# Mutating a minibinder against a Butyrivibrio flavodoxin-like protein

The binder covers a surface made mostly of loops on a flavodoxin-like domain-containing protein from Butyrivibrio. This surface includes a polar loop leading into a helix, a patch of aromatic and methionine side chains, a glycine-rich turn and an acidic loop.

Target sequence: MFFKRKKKTLVLYYSQSMGNTKKIAEKISEAKSYDIEPILTIKKYTGSYDDIMTQGKEEVENGYRPELQPLSHDLSKYDRIIIGSPTWWYTISPAVSAFLENNSLAGKTVIPFVTFGGYEGHSLSDLEKACGSAKIINPKSIQFDAENLNKMVISDKELDAWIQSL

Starting binder, 63 residues: MDEKKKKRKIKKAKKYLKEIAKKQGKTKNFTDEEIWEVIDLFMRFGGDGFHLKIIAEYIYFNL

A model of the two together, with the target as the first chain:
């Protein structure tokens, strides 16, 4: 007789600029008591918002994949991954692309989310594709308001309902 | 983007441009089209959000 072990979830995210991707990831972790870890590049993005915007454009256009710090959590111990990315130039950030190229999520269930302030473009669909053969559930796009710093366009109730469904 | 939201963003960016000009002691004039082109550029980047004050700073110091 074999006991089925309890499914474990890890929240992964990359965040830059306003930190709104981090805030969503932290809210999920707090509400659900899930483990959480940032995806970190070895070379940090520095400079003004405009400098990062320009660097991001070059990286996206050239398909650049930054070197990443290793995770402290062992991915093999998690059945479910919640993964969040900001939108950079219509797609996911190069850091998240690099992570998914170097770390297969095959056989896992994945909940992808993206954040954006302007145009979402294809960021959520690109994130789903980058997860490969993983089972995708509950994907979400979360827009933040340019006129009210760090305010979502969607209601707190809508965000909370999505989080509870995870 | 509907025209009402576009015009509101331009108006708010103009408010920040006036604040910057007062601080710098030099008025600069930009057309609505010039302002919108930069707002649209920042919207194409997206990030995980942006603020119109950052865009106004870019316009004032770089256009």
């Amino acid at each position: 007789m074999f006991f089925k072990r309890k499914k474990k979830t890890l929240v992964l995210y990359y965040s830059q600029s306003m930190g709104n991707t981090k805030k969503i990831a932290e809210k999920i972790s707090e509400a659900k008591s899930y483990d959480i870890e940032p995806i970190l590049t070895i070379k940090k993005y520095t400079g003004s918002y405009d400098d990062i915007m320009t660097q991001g454009k070059e990286e996206v256009e050239n398909g650049y994949r930054p070197e990443l710090q290793p995770l402290s959590h062992d991915l093999s111990k998690y059945d479910r991954i919640i993964i969040g990315s900001p939108t950079w130039w219509y797609t996911i950030s190069p850091a998240v692309s690099a992570f998914l190229e170097n770390n297969s999520l095959a056989g896992k269930t994945v909940i992808p989310f993206v954040t954006f302030g302007g145009y979402e473009g294809h960021s959520l669909s690109d994130l789903e594709k980058a997860c490969g053969s993983a089972k995708i559930i509950n994907p979400k796009s979360i827009q933040f308001d340019a006129e009210n710093l760090n305010k979502m366009v969607i209601s707190d109730k809508e965000l909370d309902a999505w989080i509870q469904s995870l | 983007m509907d025209e009402k939201k576009k015009k509101r963003k331009i108006k708010k960016a103009k408010k920040y441009l006036k604040e910057i000009a007062k601080k710098q002691g030099k008025t600069k004039n930009f057309t609505d089209e010039e302002i919108w082109e930069v707002i649209d550029l920042f919207m194409r980047f997206g990030g995980d959000g942006f603020h119109l004050k950052i865009i106004a700073e870019y316009i004032y110091f770089n256009l």

The binder's first helix faces target E147. Its second helix and the following loop lie across target Y49, M53, W89 and Y119, and its third helix touches target Y49 and D50. All structures and outcomes here come from computation rather than measurement. Each round mutates the reference, meaning the best design so far.

## Round 1: L41→K and R44→K

With L41→K and R44→K, the design is about as good a predicted binder as the reference. In the second helix, K41 keeps target M53 and trades packing on W89 for a salt bridge to D50, while K44 reproduces the arginine's contacts. The reference stays unchanged.

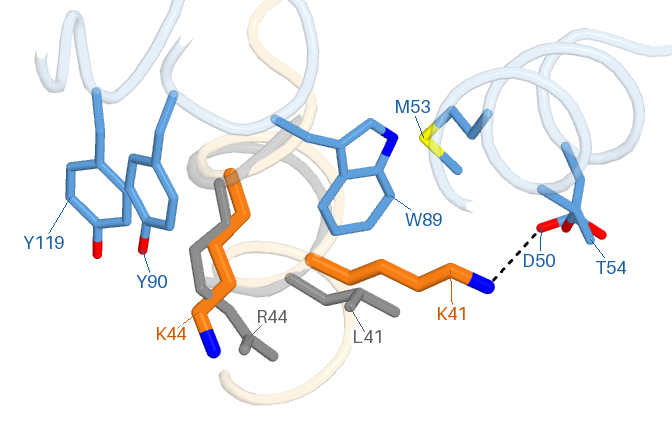
L41→K and R44→K, with old side chains gray, new ones orange, and target residues including D50, M53, W89 and Y119 blue. Throughout, dashed lines are the polar contacts of just the one model drawn; the discussion ignores those that don't recur across predictions.

## Round 2: F42→W and D48→L

F42→W and D48→L give a poorer predicted binder, with no reliable placement. In the reference, F42 rests on target Y49 and M53, and loop residue D48 hydrogen-bonds to target S15 and the backbone from M18 to T21. A leucine side chain cannot accept those bonds, which may explain the decline.

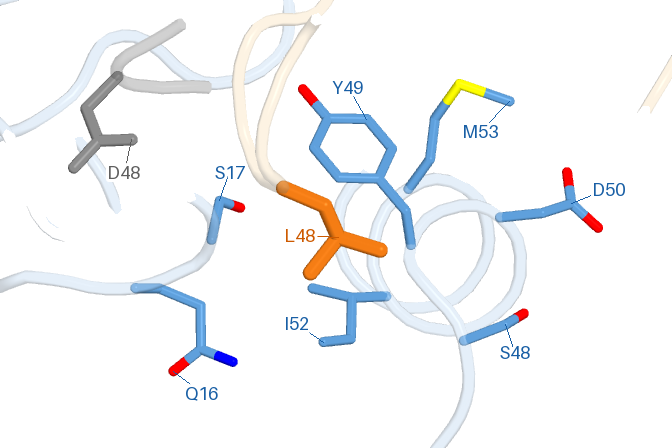
D48→L, overlaid on the reference pose, near target Q16, S17 and Y49.

## Round 3: R44→L and F50→W

Combining R44→L with F50→W makes a poorer predicted binder. R44 ordinarily lies against target W89, Y90 and Y119, and F50 against G117, G118 and A146. Branched leucine or bulkier tryptophan may fit less well, but the new pose is too uncertain to say.

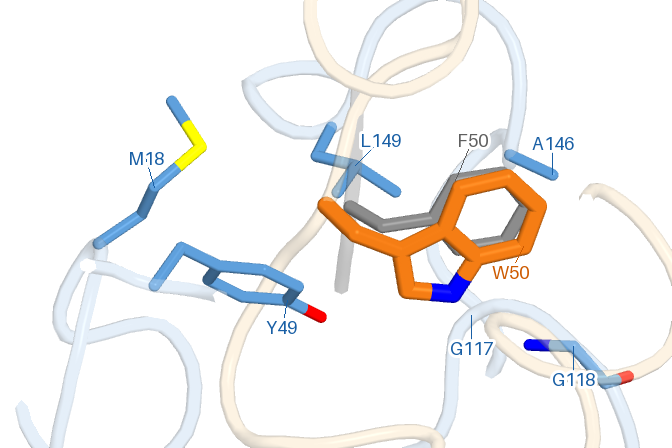
F50→W near target G117, G118 and A146.

## Round 4: F45→I and L52→T

The variant carrying F45→I and L52→T is a far poorer predicted binder and cannot be placed with confidence. Loop residue F45 normally nests among target Y49, M53, W88 and W89, whereas L52 in the third helix only grazes A146 and E147. Losing the aromatic ring seems the likelier cause, though it is not tested alone.

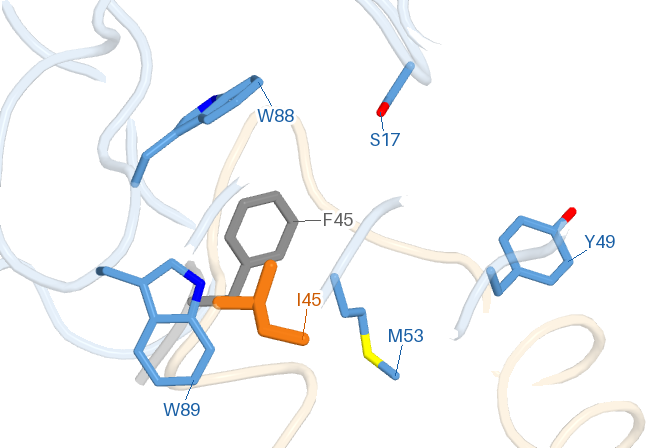
F45→I among target Y49, M53, W88 and W89.

## Round 5: R44→W and D48→Y

R44→W together with D48→Y yields a poorer predicted binder, whose pose is unresolved. Tryptophan replaces a flexible chain beside target W89 and Y90. Tyrosine puts a large neutral ring where aspartate meets the start of a target helix, a setting that generally favors negative charge.

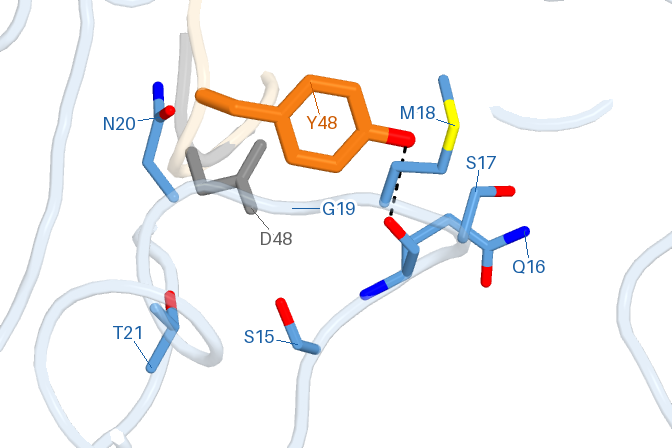
D48→Y beside target S15 through T21.

## Round 6: F42→W and F45→L

After F42→W and F45→L, the design is a much poorer predicted binder. Both original phenylalanines contact target Y49 and M53, and F45 also reaches W88 and W89. No dependable structure emerges, but enlarging one ring and removing the other may spoil the fit to this hydrophobic patch.

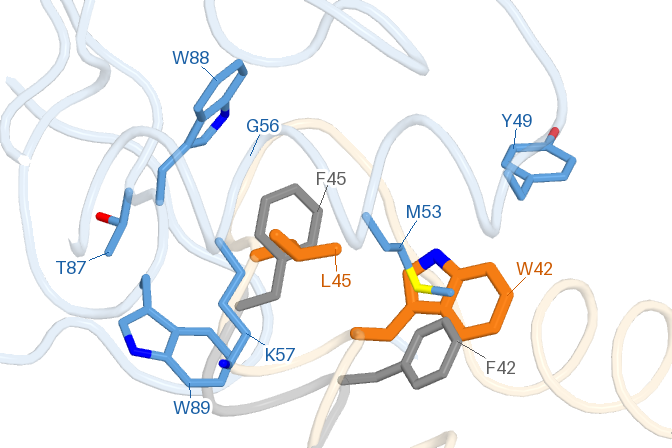
F42→W and F45→L near target Y49, M53, W88 and W89.

## Round 7: R44→F and D48→N

Pairing R44→F with D48→N produces a far poorer predicted binder of uncertain orientation. Asparagine keeps aspartate's size but lacks the charge that probably suits the target backbone around N20. Phenylalanine also removes a flexible cation from beside target W89, so either mutation could be responsible.

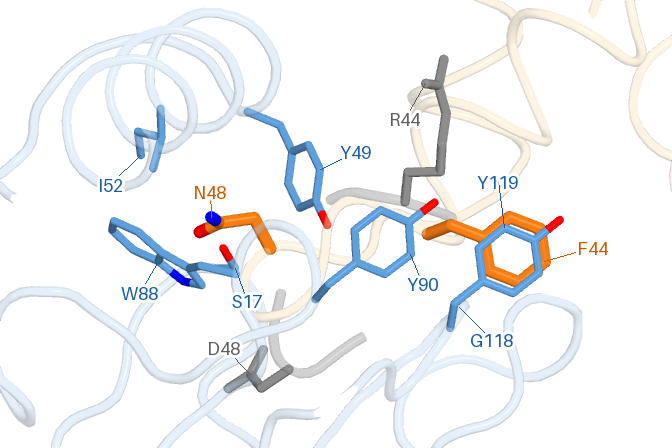
R44→F and D48→N, overlaid on the reference pose, with target S17, Y49, W88 and Y90.

## Round 8: M43→W and F50→Y

M43→W and F50→Y result in a poorer predicted binder. In the reference, M43 in the second helix covers target G118 and Y119, and F50 lies on the same glycine-rich turn. There may be little room for larger groups, although the variant's contacts cannot be assigned.

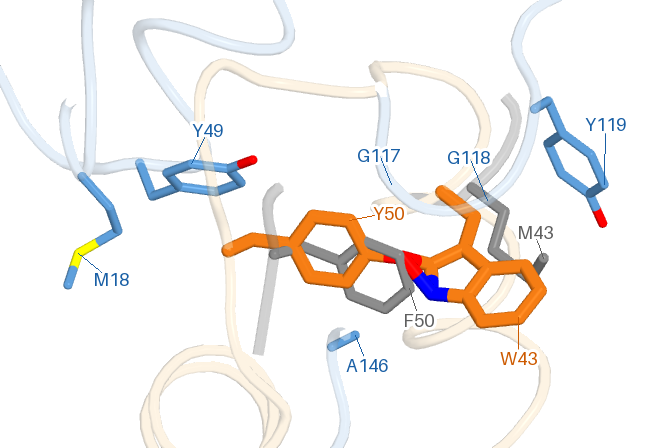
M43→W and F50→Y around target G117, G118, Y119 and A146.

## Round 9: K9→L and G46→S

With K9→L and G46→S, the design is a far better predicted binder and becomes the reference. In the first helix, L9 exchanges lysine's salt bridge to target E147 for packing against A146 and E147. In the loop, G46 offers only a backbone bond to target G117, whereas the S46 hydroxyl bonds to the backbone of G117 and G118, and the residue touches L149.

Elsewhere, binder K5 gains a salt bridge to target D145, while binder M43 and F45 lose backbone bonds to target Y119 and W89. Both the nonpolar packing and the new hydroxyl plausibly help, but their contributions cannot be separated.

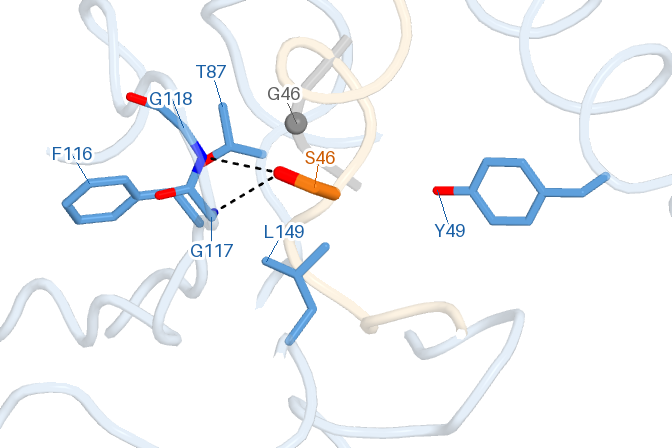
G46→S beside target G117, G118 and L149.

## Round 10: L41→K and R44→K

Applied to the new reference, L41→K and R44→K give a better predicted binder, and both are carried forward. K41 lies against target M53 and W89, as leucine does. K44 retains the backbone bond to target W89 and the packing against W89, Y90 and Y119, but lacks arginine's hydrogen bond to Y90.

These contacts do not explain the gain. The same pair is neutral in round 1, so its effect appears to depend on the surrounding sequence.

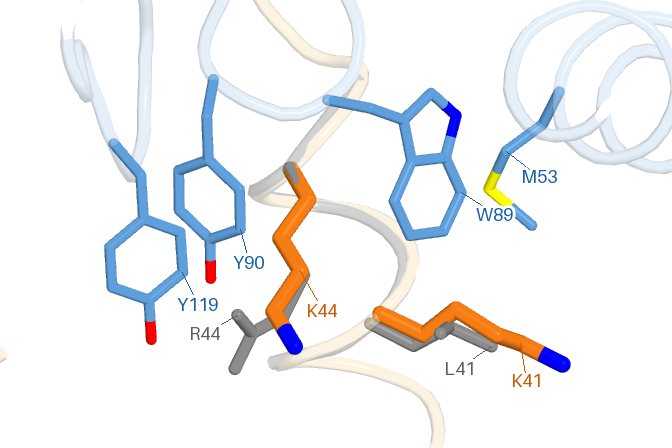
L41→K and R44→K against target M53, W89, Y90 and Y119.

## Round 11: D48→V and G49→L

D48→V and G49→L make a much poorer predicted binder, and the pose shifts. The hydrogen-bond network between D48 and the target's S15–T21 segment disappears, leaving valine against target Q16 and Y49. Binder L49, replacing a glycine that only brushes the surface, forms a backbone bond to target Y49, apparently too little to compensate.

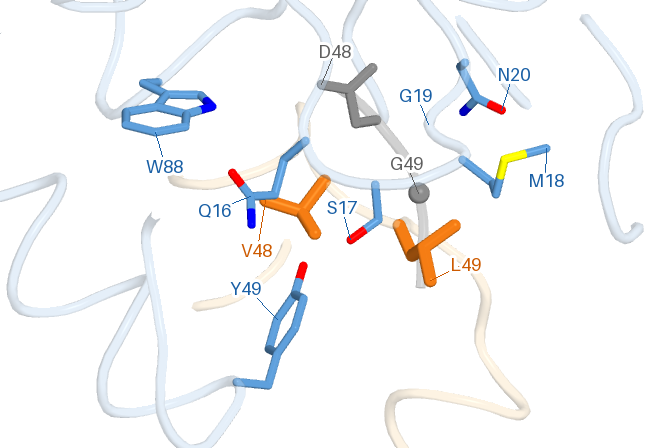
D48→V and G49→L near target Q16, N20 and Y49.

## Round 12: R8→E and G49→F

The design with R8→E and G49→F is a poorer predicted binder. F49 adds packing against target M18, Y49 and L149, but E8 loses arginine's salt bridge to E147 and finds no stable partner. Binder K5, L9 and K12 also lose contacts with the acidic loop, suggesting that charge repulsion loosens the first helix.

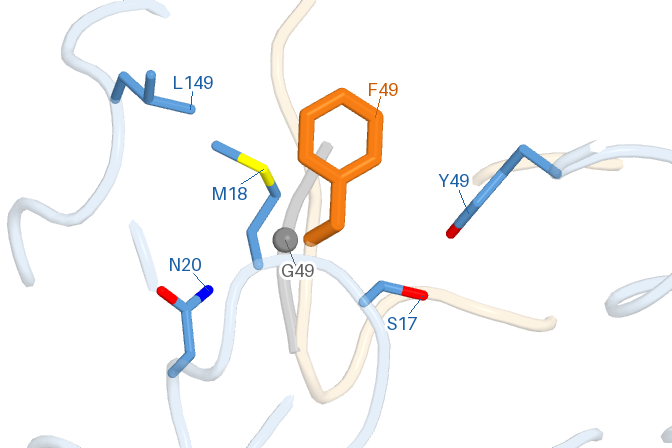
G49→F near target M18, Y49 and L149.

## Round 13: K44→W and S46→Y

Introducing K44→W and S46→Y leaves a far poorer predicted binder. W44 keeps lysine's partners. Y46 gives up serine's bonds to target G117 and G118, instead bonding to N20 and T87 and pressing against T115, F116 and F144. Neighboring binder G47 loses its bond to target T115, so the ring may distort the loop despite its added contacts.

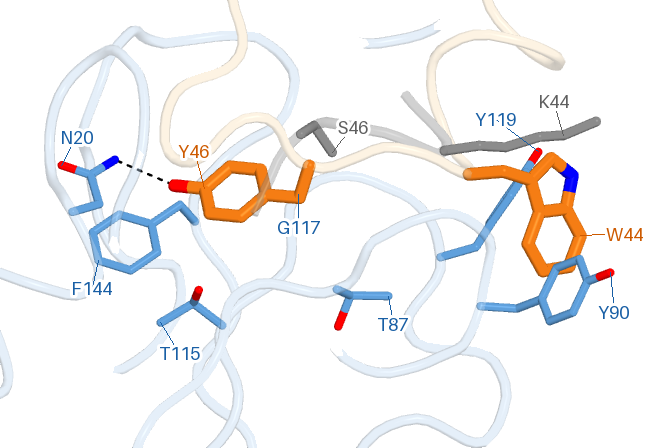
K44→W and S46→Y with target N20, T87, Y90, Y119 and F144.

## Round 14: F45→R and S46→D

F45→R and S46→D lead to a much poorer predicted binder with no trustworthy pose. One charge replaces the ring in the hydrophobic patch around target W88, and the other replaces the hydroxyl bonded to target G117 and G118. Burying either charge is probably costly.

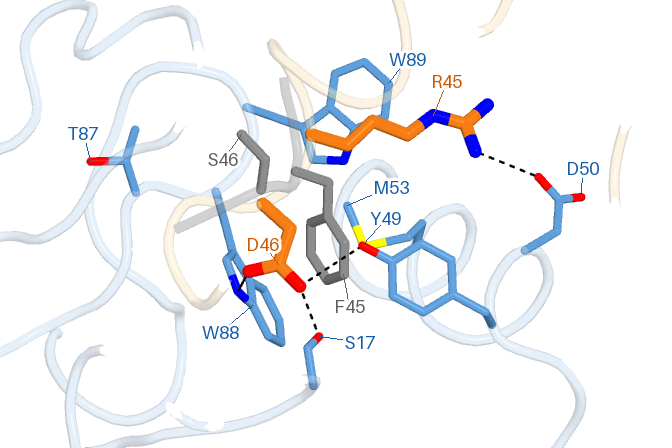
F45→R and S46→D near target Y49, M53, T87 and W88.

## Round 15: G47→V and G49→V

The G47→V and G49→V variant is a far poorer predicted binder, and its position is uncertain. In the reference, the G47 backbone bonds to target T115, while G49 makes little contact. These glycines flank binder D48 and may permit a turn that branched valines resist.

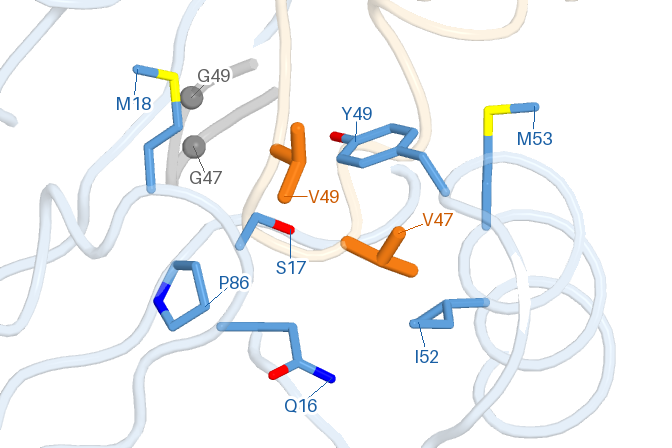
G47→V and G49→V, overlaid on the reference pose, near target Q16, M18, Y49 and P86.

## Round 16: L9→R and D40→W

Together, L9→R and D40→W give a much poorer predicted binder. They remove the leucine lying on target A146 and E147 and the second-helix aspartate that hydrogen-bonds to target Y119. Either loss could matter, and the modelled complex is too uncertain to distinguish them.

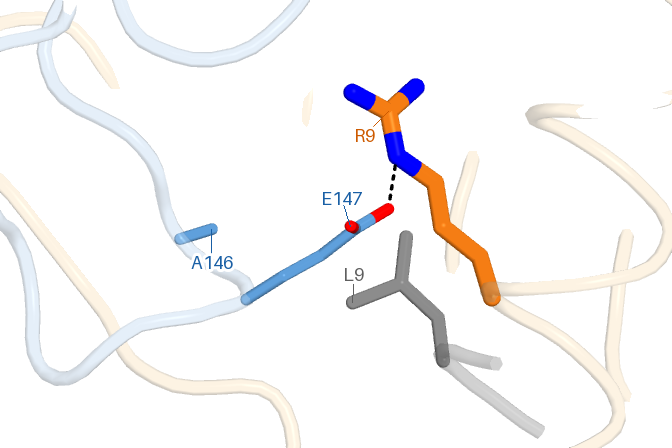
L9→R beside target A146 and E147.

## Round 17: K41→E and S46→A

With K41→E and S46→A, the design is a poorer predicted binder. E41 keeps target W89 and gains a salt bridge to K57, but leaves M53. A46 still touches target L149 but cannot make serine's hydrogen bonds. This fits a useful role for the hydroxyl without isolating it.

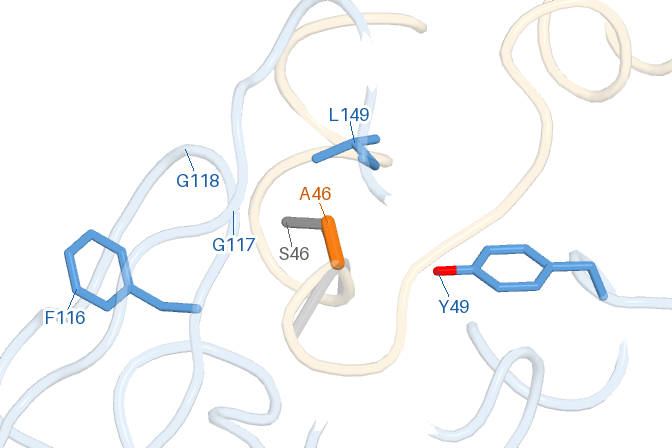
S46→A beside target G117, G118 and L149.

## The design with K9→L, L41→K, R44→K and G46→S

The best design is the reference established in round 10. It is a far better predicted binder than the start, and its interface is modelled with confidence.

Final sequence: MDEKKKKRLIKKAKKYLKEIAKKQGKTKNFTDEEIWEVIDKFMKFSGDGFHLKIIAEYIYFNL

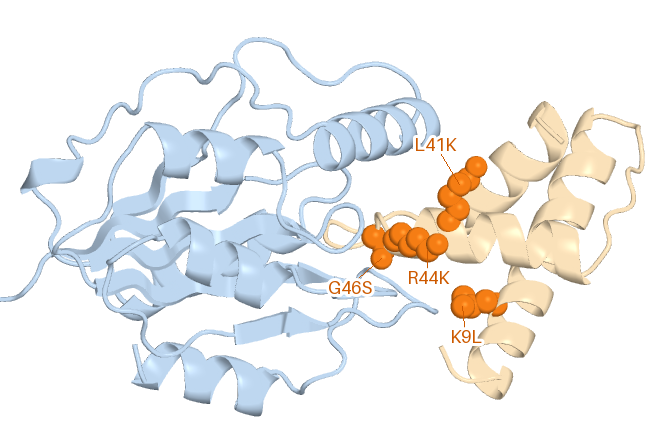
The final complex, with the target pale blue, the binder pale orange and the side chains from K9→L, L41→K, R44→K and G46→S as orange spheres.

## What this target wants from a binder

The predictions favor a compact loop at binder positions 45 to 49. It carries phenylalanine at 45 for the target's aromatic patch, a small hydroxyl at 46 for target G117 and G118, and aspartate at 48, flanked by glycines, for the target's S15–T21 segment.

On the binder's first helix, they favor positive residues around a leucine at 9, facing target D145 to E147. On the second, they favor lysines at 41 and 44 along target W89 once L9 and S46 are present, with binder D40, F42 and M43 retained.

The predictions disfavor replacing binder F45 or D48, enlarging the side chains at 42, 43, 47, 49 or 50, putting a ring at 44 or 46, and placing negative charge opposite target E147. Because every round pairs its mutations, these preferences for individual positions remain inferences.